Interviewer: The target is ribosomal silencing factor RsfS from Lentisphaerota.

Target sequence: MKADVPGKAEELAFICAKTADDHKADNVITLKVSGLSVITDYFVLCTGNSIPHLSAISDSVIREVRAKMNVRPRVVDGTAASLWTVVDFGSVIVHVLSPAMREQYQLESLWGDAPKIETLKLLAKKSL

Starting nanobody, numbered sequentially: EVQLVESGGGLVQAGGSLRLSCVASGIIFEKSLLAWYRQPPGNERDWVATIGKGPPSYADSVKGRFTVSRDNAKNTLYLQMNSLEPEDTATYYCWDILFNIWGQGTLVTVSS

A model of the two together, with the target as the first chain:
Amino acid sequence: MKADVPGKAEELAFICAKTADDHKADNVITLKVSGLSVITDYFVLCTGNSIPHLSAISDSVIREVRAKMNVRPRVVDGTAASLWTVVDFGSVIVHVLSPAMREQYQLESLWGDAPKIETLKLLAKKSL
Amino acid sequence: EVQLVESGGGLVQAGGSLRLSCVASGIIFEKSLLAWYRQPPGNERDWVATIGKGPPSYADSVKGRFTVSRDNAKNTLYLQMNSLEPEDTATYYCWDILFNIWGQGTLVTVSS
């Protein structure tokens, strides 16, 4: 049945996506971009609906990754007040943004043909 | 190696024009969300313009005077700056937002 163990970057992406979903982020998408770039392996895109919600998502992702993997971001750019926060773990870059920013820059169109990883489905599948 | 390298800065008289370039290497340029930021002396970085797949967007302070464009064949982002004012004096940076990569900056000085 399932015998695979995710790599460290994939596990990090799982934790980021799961944490965002647990904090009610909308449209949580994980994109595998390894093979297209040597900079990073995954993007995690997620959307919050207010400045406090954006802060809660990004802060919780940082805290949960620290707790579960003992990893801190290399850098955090942007802010919840700017409606776009970039949490850069190196192998995983998490983008926490407002719906307006997500639509304005057509992020799904830019990477619409990148492989999507259904991390939330994988987590649910493991619990069975 | 991945990098963004800005060029084209210099000293220009008010009312003049400059064209900045940002040459990218090691990224998939056509899938990038690219921005220009500027940092006036002693101040924080300010957003100038962003371009991805759709129409570009601009800060109110530069709209109508600055034009961002990209040449995917040359992996180059451009900023055409017209009707320059002393308040445009800053170090100009390009940023690949999705991969979180910054260039080193190029200095623009607009004299009155």
């Amino acid at each position: 049945m399932k015998a695979d163990v995710p790599g460290k970057a994939e596990e990090l992406a799982f934790i980021c996506a799961k944490t965002a979903d647990d904090h009610k982020a909308d449209n949580v998408i994980t994109l595998k971009v390894s093979g297209l770039s040597v900079i990073t392996d995954y993007f995690v895109l997620c959307t919050g609906n207010s400045i406090p919600h954006l802060s809660a998502i990004s802060d919780s992702v940082i805290r949960e990754v620290r707790a579960k993997m003992n990893v801190r971001p290399r850098v955090v750019d942007g802010t919840a007040a700017s409606l776009w926060t970039v949490v850069d773990f190196g192998s995983v870059i998490v983008h926490v943004l407002s719906p307006a920013m997500r639509e304005q820059y057509q992020l799904e169109s830019l990477w619409g043909d990148a492989p999507k990883i259904e991390t939330l489905k994988l987590l649910a599948k493991k619990s069975l | 190696e991945v990098q963004l390298v800005e060029s084209g800065g210099g000293l220009v008289q008010a009312g003049g024009s400059l064209r900045l370039s940002c040459v990218a290497s090691g990224i998939i340029f056509e899938k990038s969300l690219l921005a220009w930021y500027r940092q006036p002396p002693g101040n924080e970085r300010d957003w100038v313009a962003t371009i991805g797949k759709g129409p570009p967007s601009y800060a109110d302070s530069v709209k109508g005077r600055f034009t961002v464009s990209r040449d995917n064949a040359k992996n180059t982002l451009y900023l055409q700056m017209n009707s320059l004012e002393p308040e445009d004096t800053a170090t100009y940076y390009c940023w690949d937002i999705l991969f979180n990569i910054w260039g080193q900056g190029t200095l623009v000085t607009v004299s009155s």

Designer: Every structure and effect described here is computed rather than measured.

Interviewer: The binder's Leu98, in CDR3, touches the target's Phe43 and His95. Does L98W make a better or worse binder?

Designer: A worse one, by prediction. Tryptophan adds contacts with target Leu45, Leu107 and Trp111, but binder Lys31 loses its backbone hydrogen bond to Trp111. The bulky ring may disturb its neighbours.

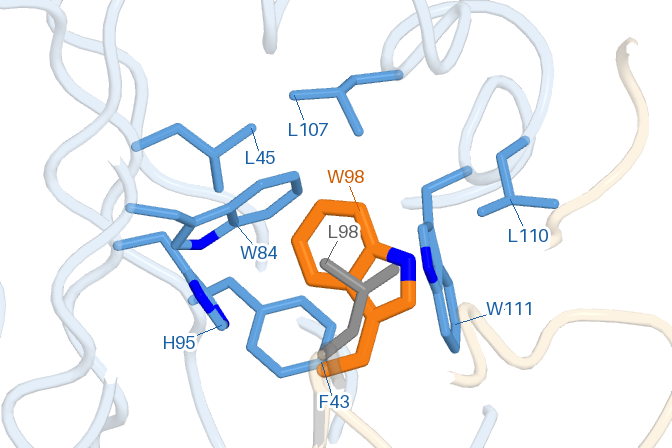
L98W near target Phe43, His95 and Trp111, with the old side chain gray, the new one orange and target residues blue. Throughout, dashed lines are the polar contacts of just the one model drawn; the text counts only contacts that most of the models share.

Interviewer: In CDR1, Leu33 rests against target Trp84 and Tyr105. Would L33S improve on the baseline?

Designer: No, it is a predicted setback. Serine keeps Trp84 but loses Tyr105, as does binder Ser57. A small polar group probably suits these aromatic rings poorly.

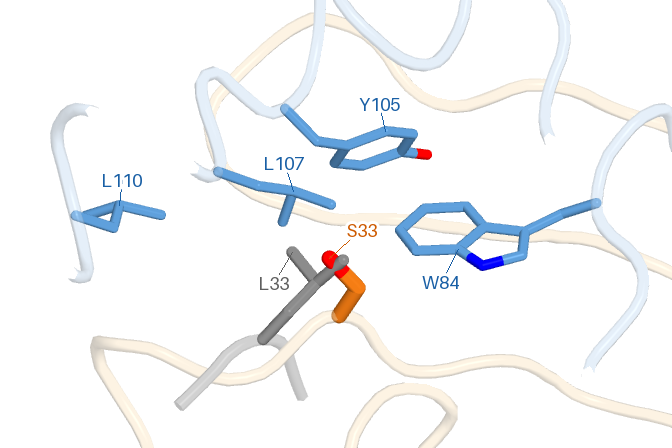
L33S with target Trp84 and Tyr105.

Interviewer: Lys53, in CDR2, touches target Leu110. Is K53R neutral?

Designer: Yes, in the prediction. Arginine keeps that contact, so either long, positive side chain seems to serve. The baseline keeps lysine.

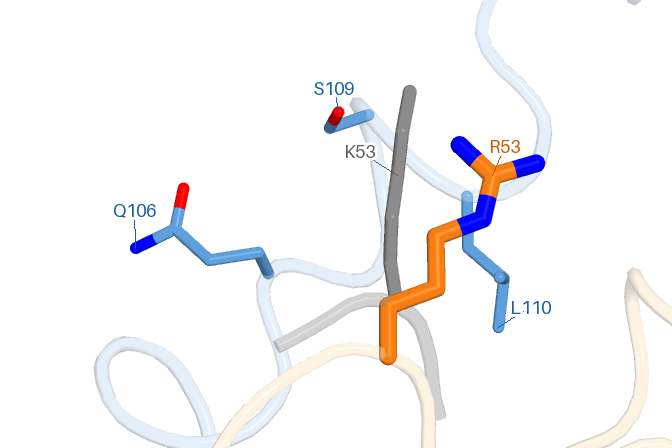
K53R with target Ser109 and Leu110.

Interviewer: CDR3's Asn100 hydrogen-bonds to target Asp77 and Asp88 and touches Val86. Is the binder worse after N100Y?

Designer: Yes, it is expected to bind worse. Tyrosine lies against target Val75, Asp77 and Val86, but both hydrogen bonds vanish. The aspartates apparently favor a compact donor.

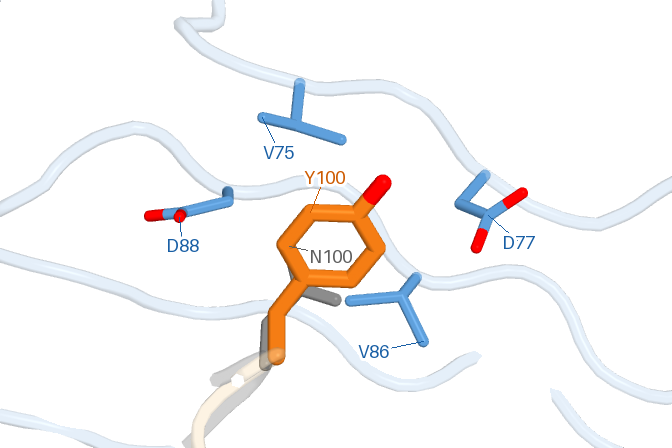
N100Y with target Val75, Asp77, Val86 and Asp88.

Interviewer: Ser32, in CDR1, only grazes target Leu110. Can I order S32V without losing binding?

Designer: No, predicted binding drops. Valine makes no stable contact with the target, and the contacts don't explain the loss.

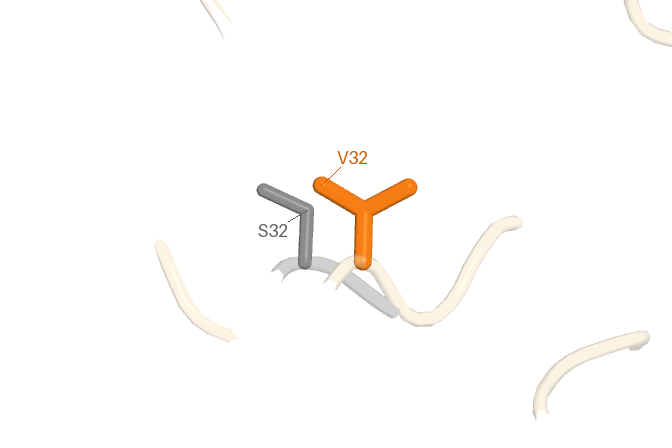
S32V, with no target residue close enough to draw.

Interviewer: CDR3's Phe99 nestles among target Ser37, Ile39, Thr40, Phe43 and Trp111. Is F99V better or worse?

Designer: Neither; the prediction is comparable. Valine keeps only Ile39 and Phe43, suggesting that hydrophobic contact with those is what matters most. Phenylalanine stays.

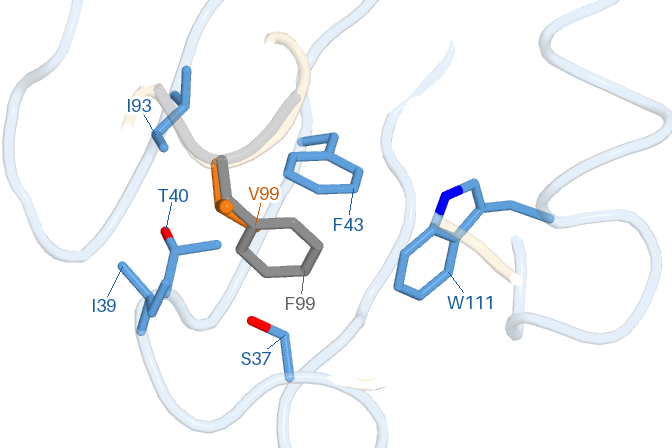
F99V with target Ile39, Phe43 and Trp111.

Interviewer: Also in CDR3, Ile97 touches target Trp84, and Ile101 touches target Ile39. Would I97L with I101V improve the baseline?

Designer: No, the pair is a computed setback. Leucine still meets Trp84 and binder Trp102 gains a hydrogen bond to target Asp77, but the shorter valine loses Ile39. That gap may matter, though neither substitution is isolated.

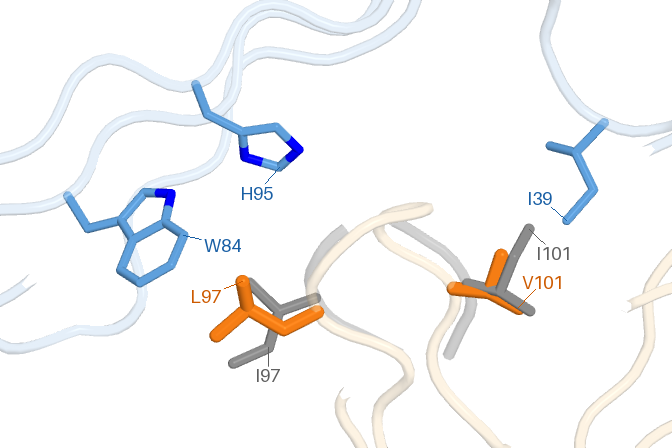
I97L and I101V with target Trp84 and Ile39.

Interviewer: CDR1's Ile28 leans on target Leu36. Is I28T neutral?

Designer: No, it is predicted to be detrimental. Threonine only brushes target Leu36 and Trp111, and binder Lys31 loses its hydrogen bond to the target's Leu110 backbone. Isoleucine's hydrophobic bulk may help seat the loop.

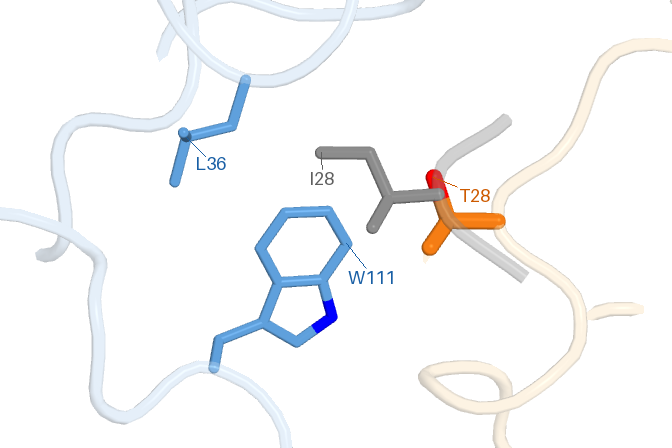
I28T with target Leu36 and Trp111.

Interviewer: CDR1's Gly26 skims target Ile39, while CDR2's Gly52 has no consistent contact. Is the binder worse with G26Y and G52A?

Designer: No, predicted binding is better, and this becomes the baseline. Tyrosine settles against Ile39, while alanine makes no lasting contact here. Covering Ile39 could help, as could reducing loop flexibility by replacing glycines, but the credit can't be divided.

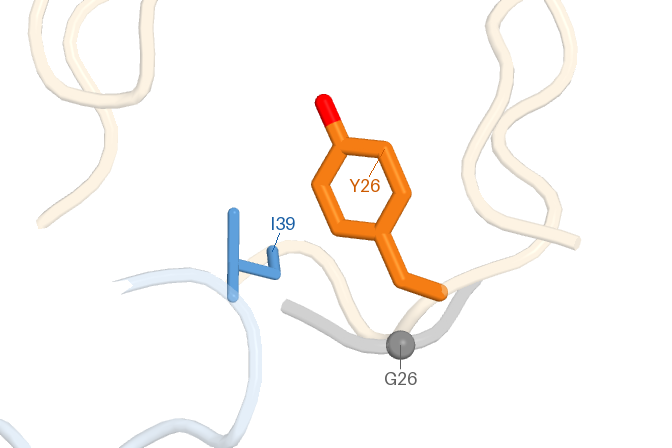
G26Y with target Ile39.

Interviewer: Back to Leu33, against target Trp84 and Tyr105. Can I order L33V without losing binding?

Designer: Yes, modelled binding improves, so it joins the baseline. Valine keeps both contacts, and binder Leu98 now reaches target Trp84 and Leu107. Unlike serine, valine shrinks the side chain while staying hydrophobic, which may let neighbours fit closer.

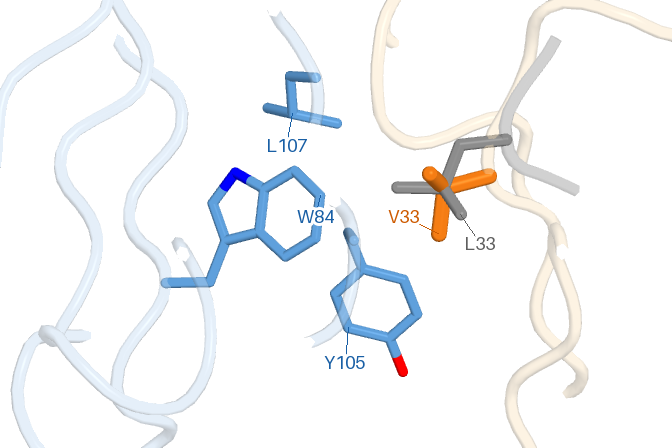
L33V with target Trp84, Tyr105 and Leu107.

Interviewer: Tyr26 covers target Ile39, and CDR3's Trp95 lies against target Asp77 and Val86. Do Y26R and W95H make a better or worse binder?

Designer: Worse, the prediction says. Arginine merely brushes target Val38 and Ile39, and histidine has no stable contact. Losing either large ring could be responsible.

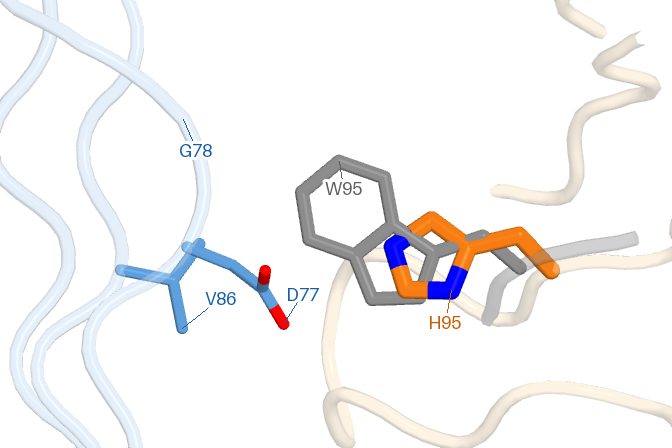
W95H with target Asp77, Gly78 and Val86.

Interviewer: CDR1's Lys31 forms a salt bridge with target Asp113 and hydrogen bonds with Leu110 and Trp111. Would K31F improve our hit?

Designer: No, expect a setback. Phenylalanine gives those up and touches target Ala114 and Pro115 instead. Binder Lys53 picks up the Asp113 salt bridge, but that apparently cannot replace the original polar network.

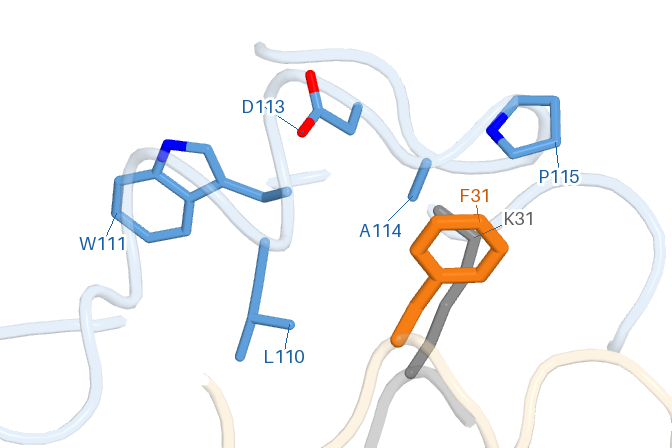
K31F with target Leu110, Trp111, Asp113, Ala114 and Pro115.

Interviewer: Return to Phe99, in the pocket around target Ile39 and Phe43. Is F99N neutral?

Designer: No, it is computed to be detrimental. Asparagine hydrogen-bonds to target Ser37 and keeps Ile39, but loses Thr40, Phe43 and Trp111. Valine held Phe43 on the earlier baseline, so losing that hydrophobic contact is the likely cost.

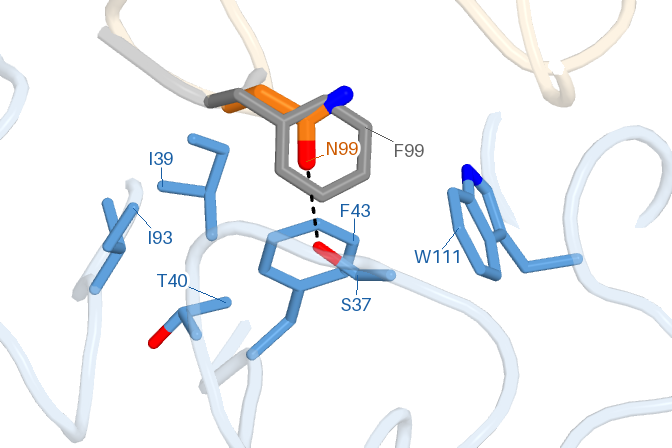
F99N with target Ser37, Ile39 and Phe43.

Interviewer: Is the binder worse with F99S in that same pocket?

Designer: Yes, far worse by prediction. Serine touches only Ile39. Binder Ile28 also loses target Ser37 and Trp111, and binder Val33 loses target Trp84. Being both small and polar, serine probably leaves the pocket unfilled and unsettles nearby contacts.

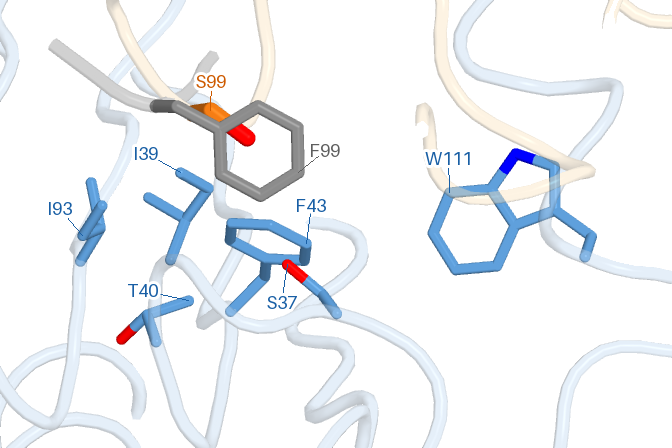
F99S with target Ile39, Phe43 and Trp111.

Interviewer: Can I order W95V, replacing the tryptophan against target Asp77 and Val86, without losing binding?

Designer: No, binding is predicted to drop. Valine falls short of the target, and binder Asn100 loses its hydrogen bond to Asp77. Histidine also lost contact here, so tryptophan's reach seems important.

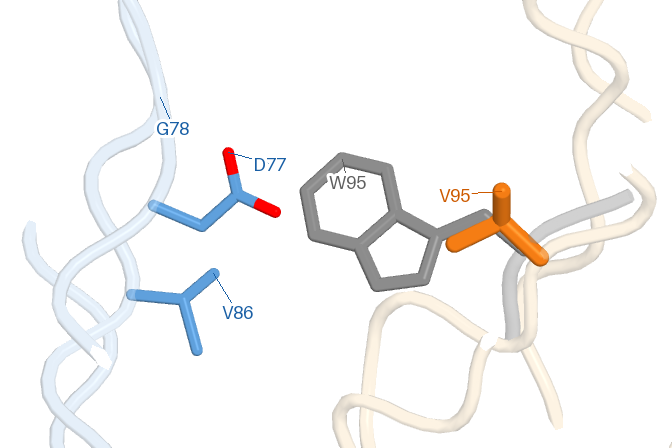
W95V with target Asp77, Gly78 and Val86.

Interviewer: Ile97 touches target Trp84, and Phe99 fills its pocket by target Phe43. Are I97P and F99Y together better or worse?

Designer: Far worse in the prediction, which finds no reliable binding arrangement, so there are no new contacts to interpret. Proline might distort CDR3, or tyrosine's hydroxyl might suit the pocket poorly; the pair can't tell us which.

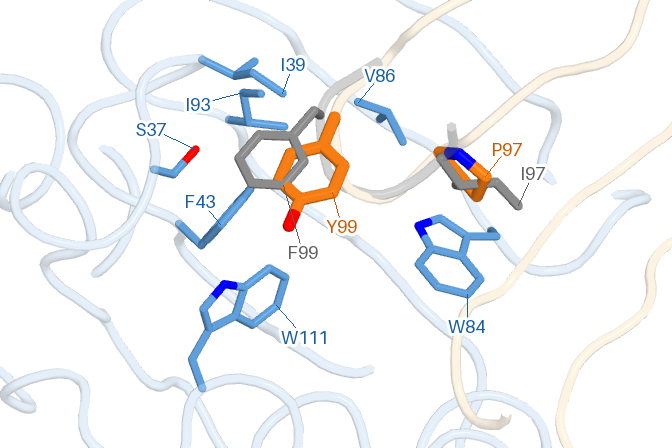
I97P and F99Y with target Ile39, Phe43, Trp84 and Trp111.

Interviewer: Which design comes out best overall?

Designer: The one carrying G26Y, L33V and G52A. It is predicted to be far better than the start, with a confidently modelled interface in which binder Ala52 also touches target Tyr105.

Final sequence: EVQLVESGGGLVQAGGSLRLSCVASYIIFEKSVLAWYRQPPGNERDWVATIAKGPPSYADSVKGRFTVSRDNAKNTLYLQMNSLEPEDTATYYCWDILFNIWGQGTLVTVSS

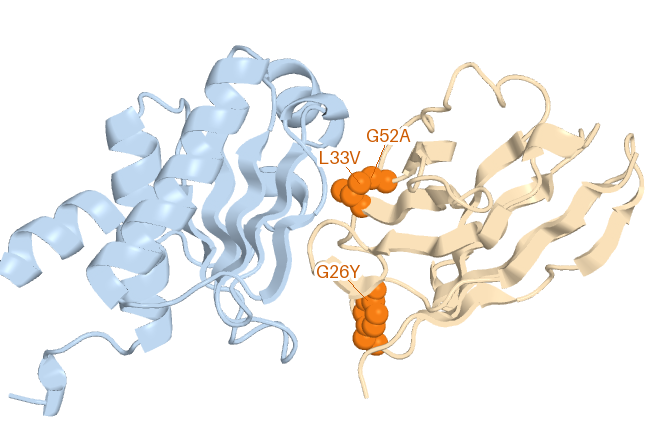
The final complex, with the target pale blue, the binder pale orange and side chains that differ from the start as orange spheres.

Interviewer: What does this target want from a binder?

Designer: The predictions favor a largely hydrophobic interface centred on CDR3. That means leucine at binder position 98 against target Phe43 and His95, a nonpolar side chain at 99 against Ile39 and Phe43, and tryptophan at 95 reaching Asp77 and Val86. In CDR1, they favor isoleucine at 28 and a compact valine at 33 against target Trp84 and Tyr105. Tyr26 with Ala52, and Ile97 with Ile101, are supported only as pairs.

They also favor polar anchors: binder Lys31 for target Asp113 and the nearby backbone, and binder Asn100 for target Asp77 and Asp88. Binder position 53 accepts lysine or arginine.

They argue against small polar residues at binder positions 28, 33 and 99, aromatic rings in place of the anchors, tryptophan at 98, valine at 32 and shrinking 95. Extra contacts alone do not guarantee better predicted binding.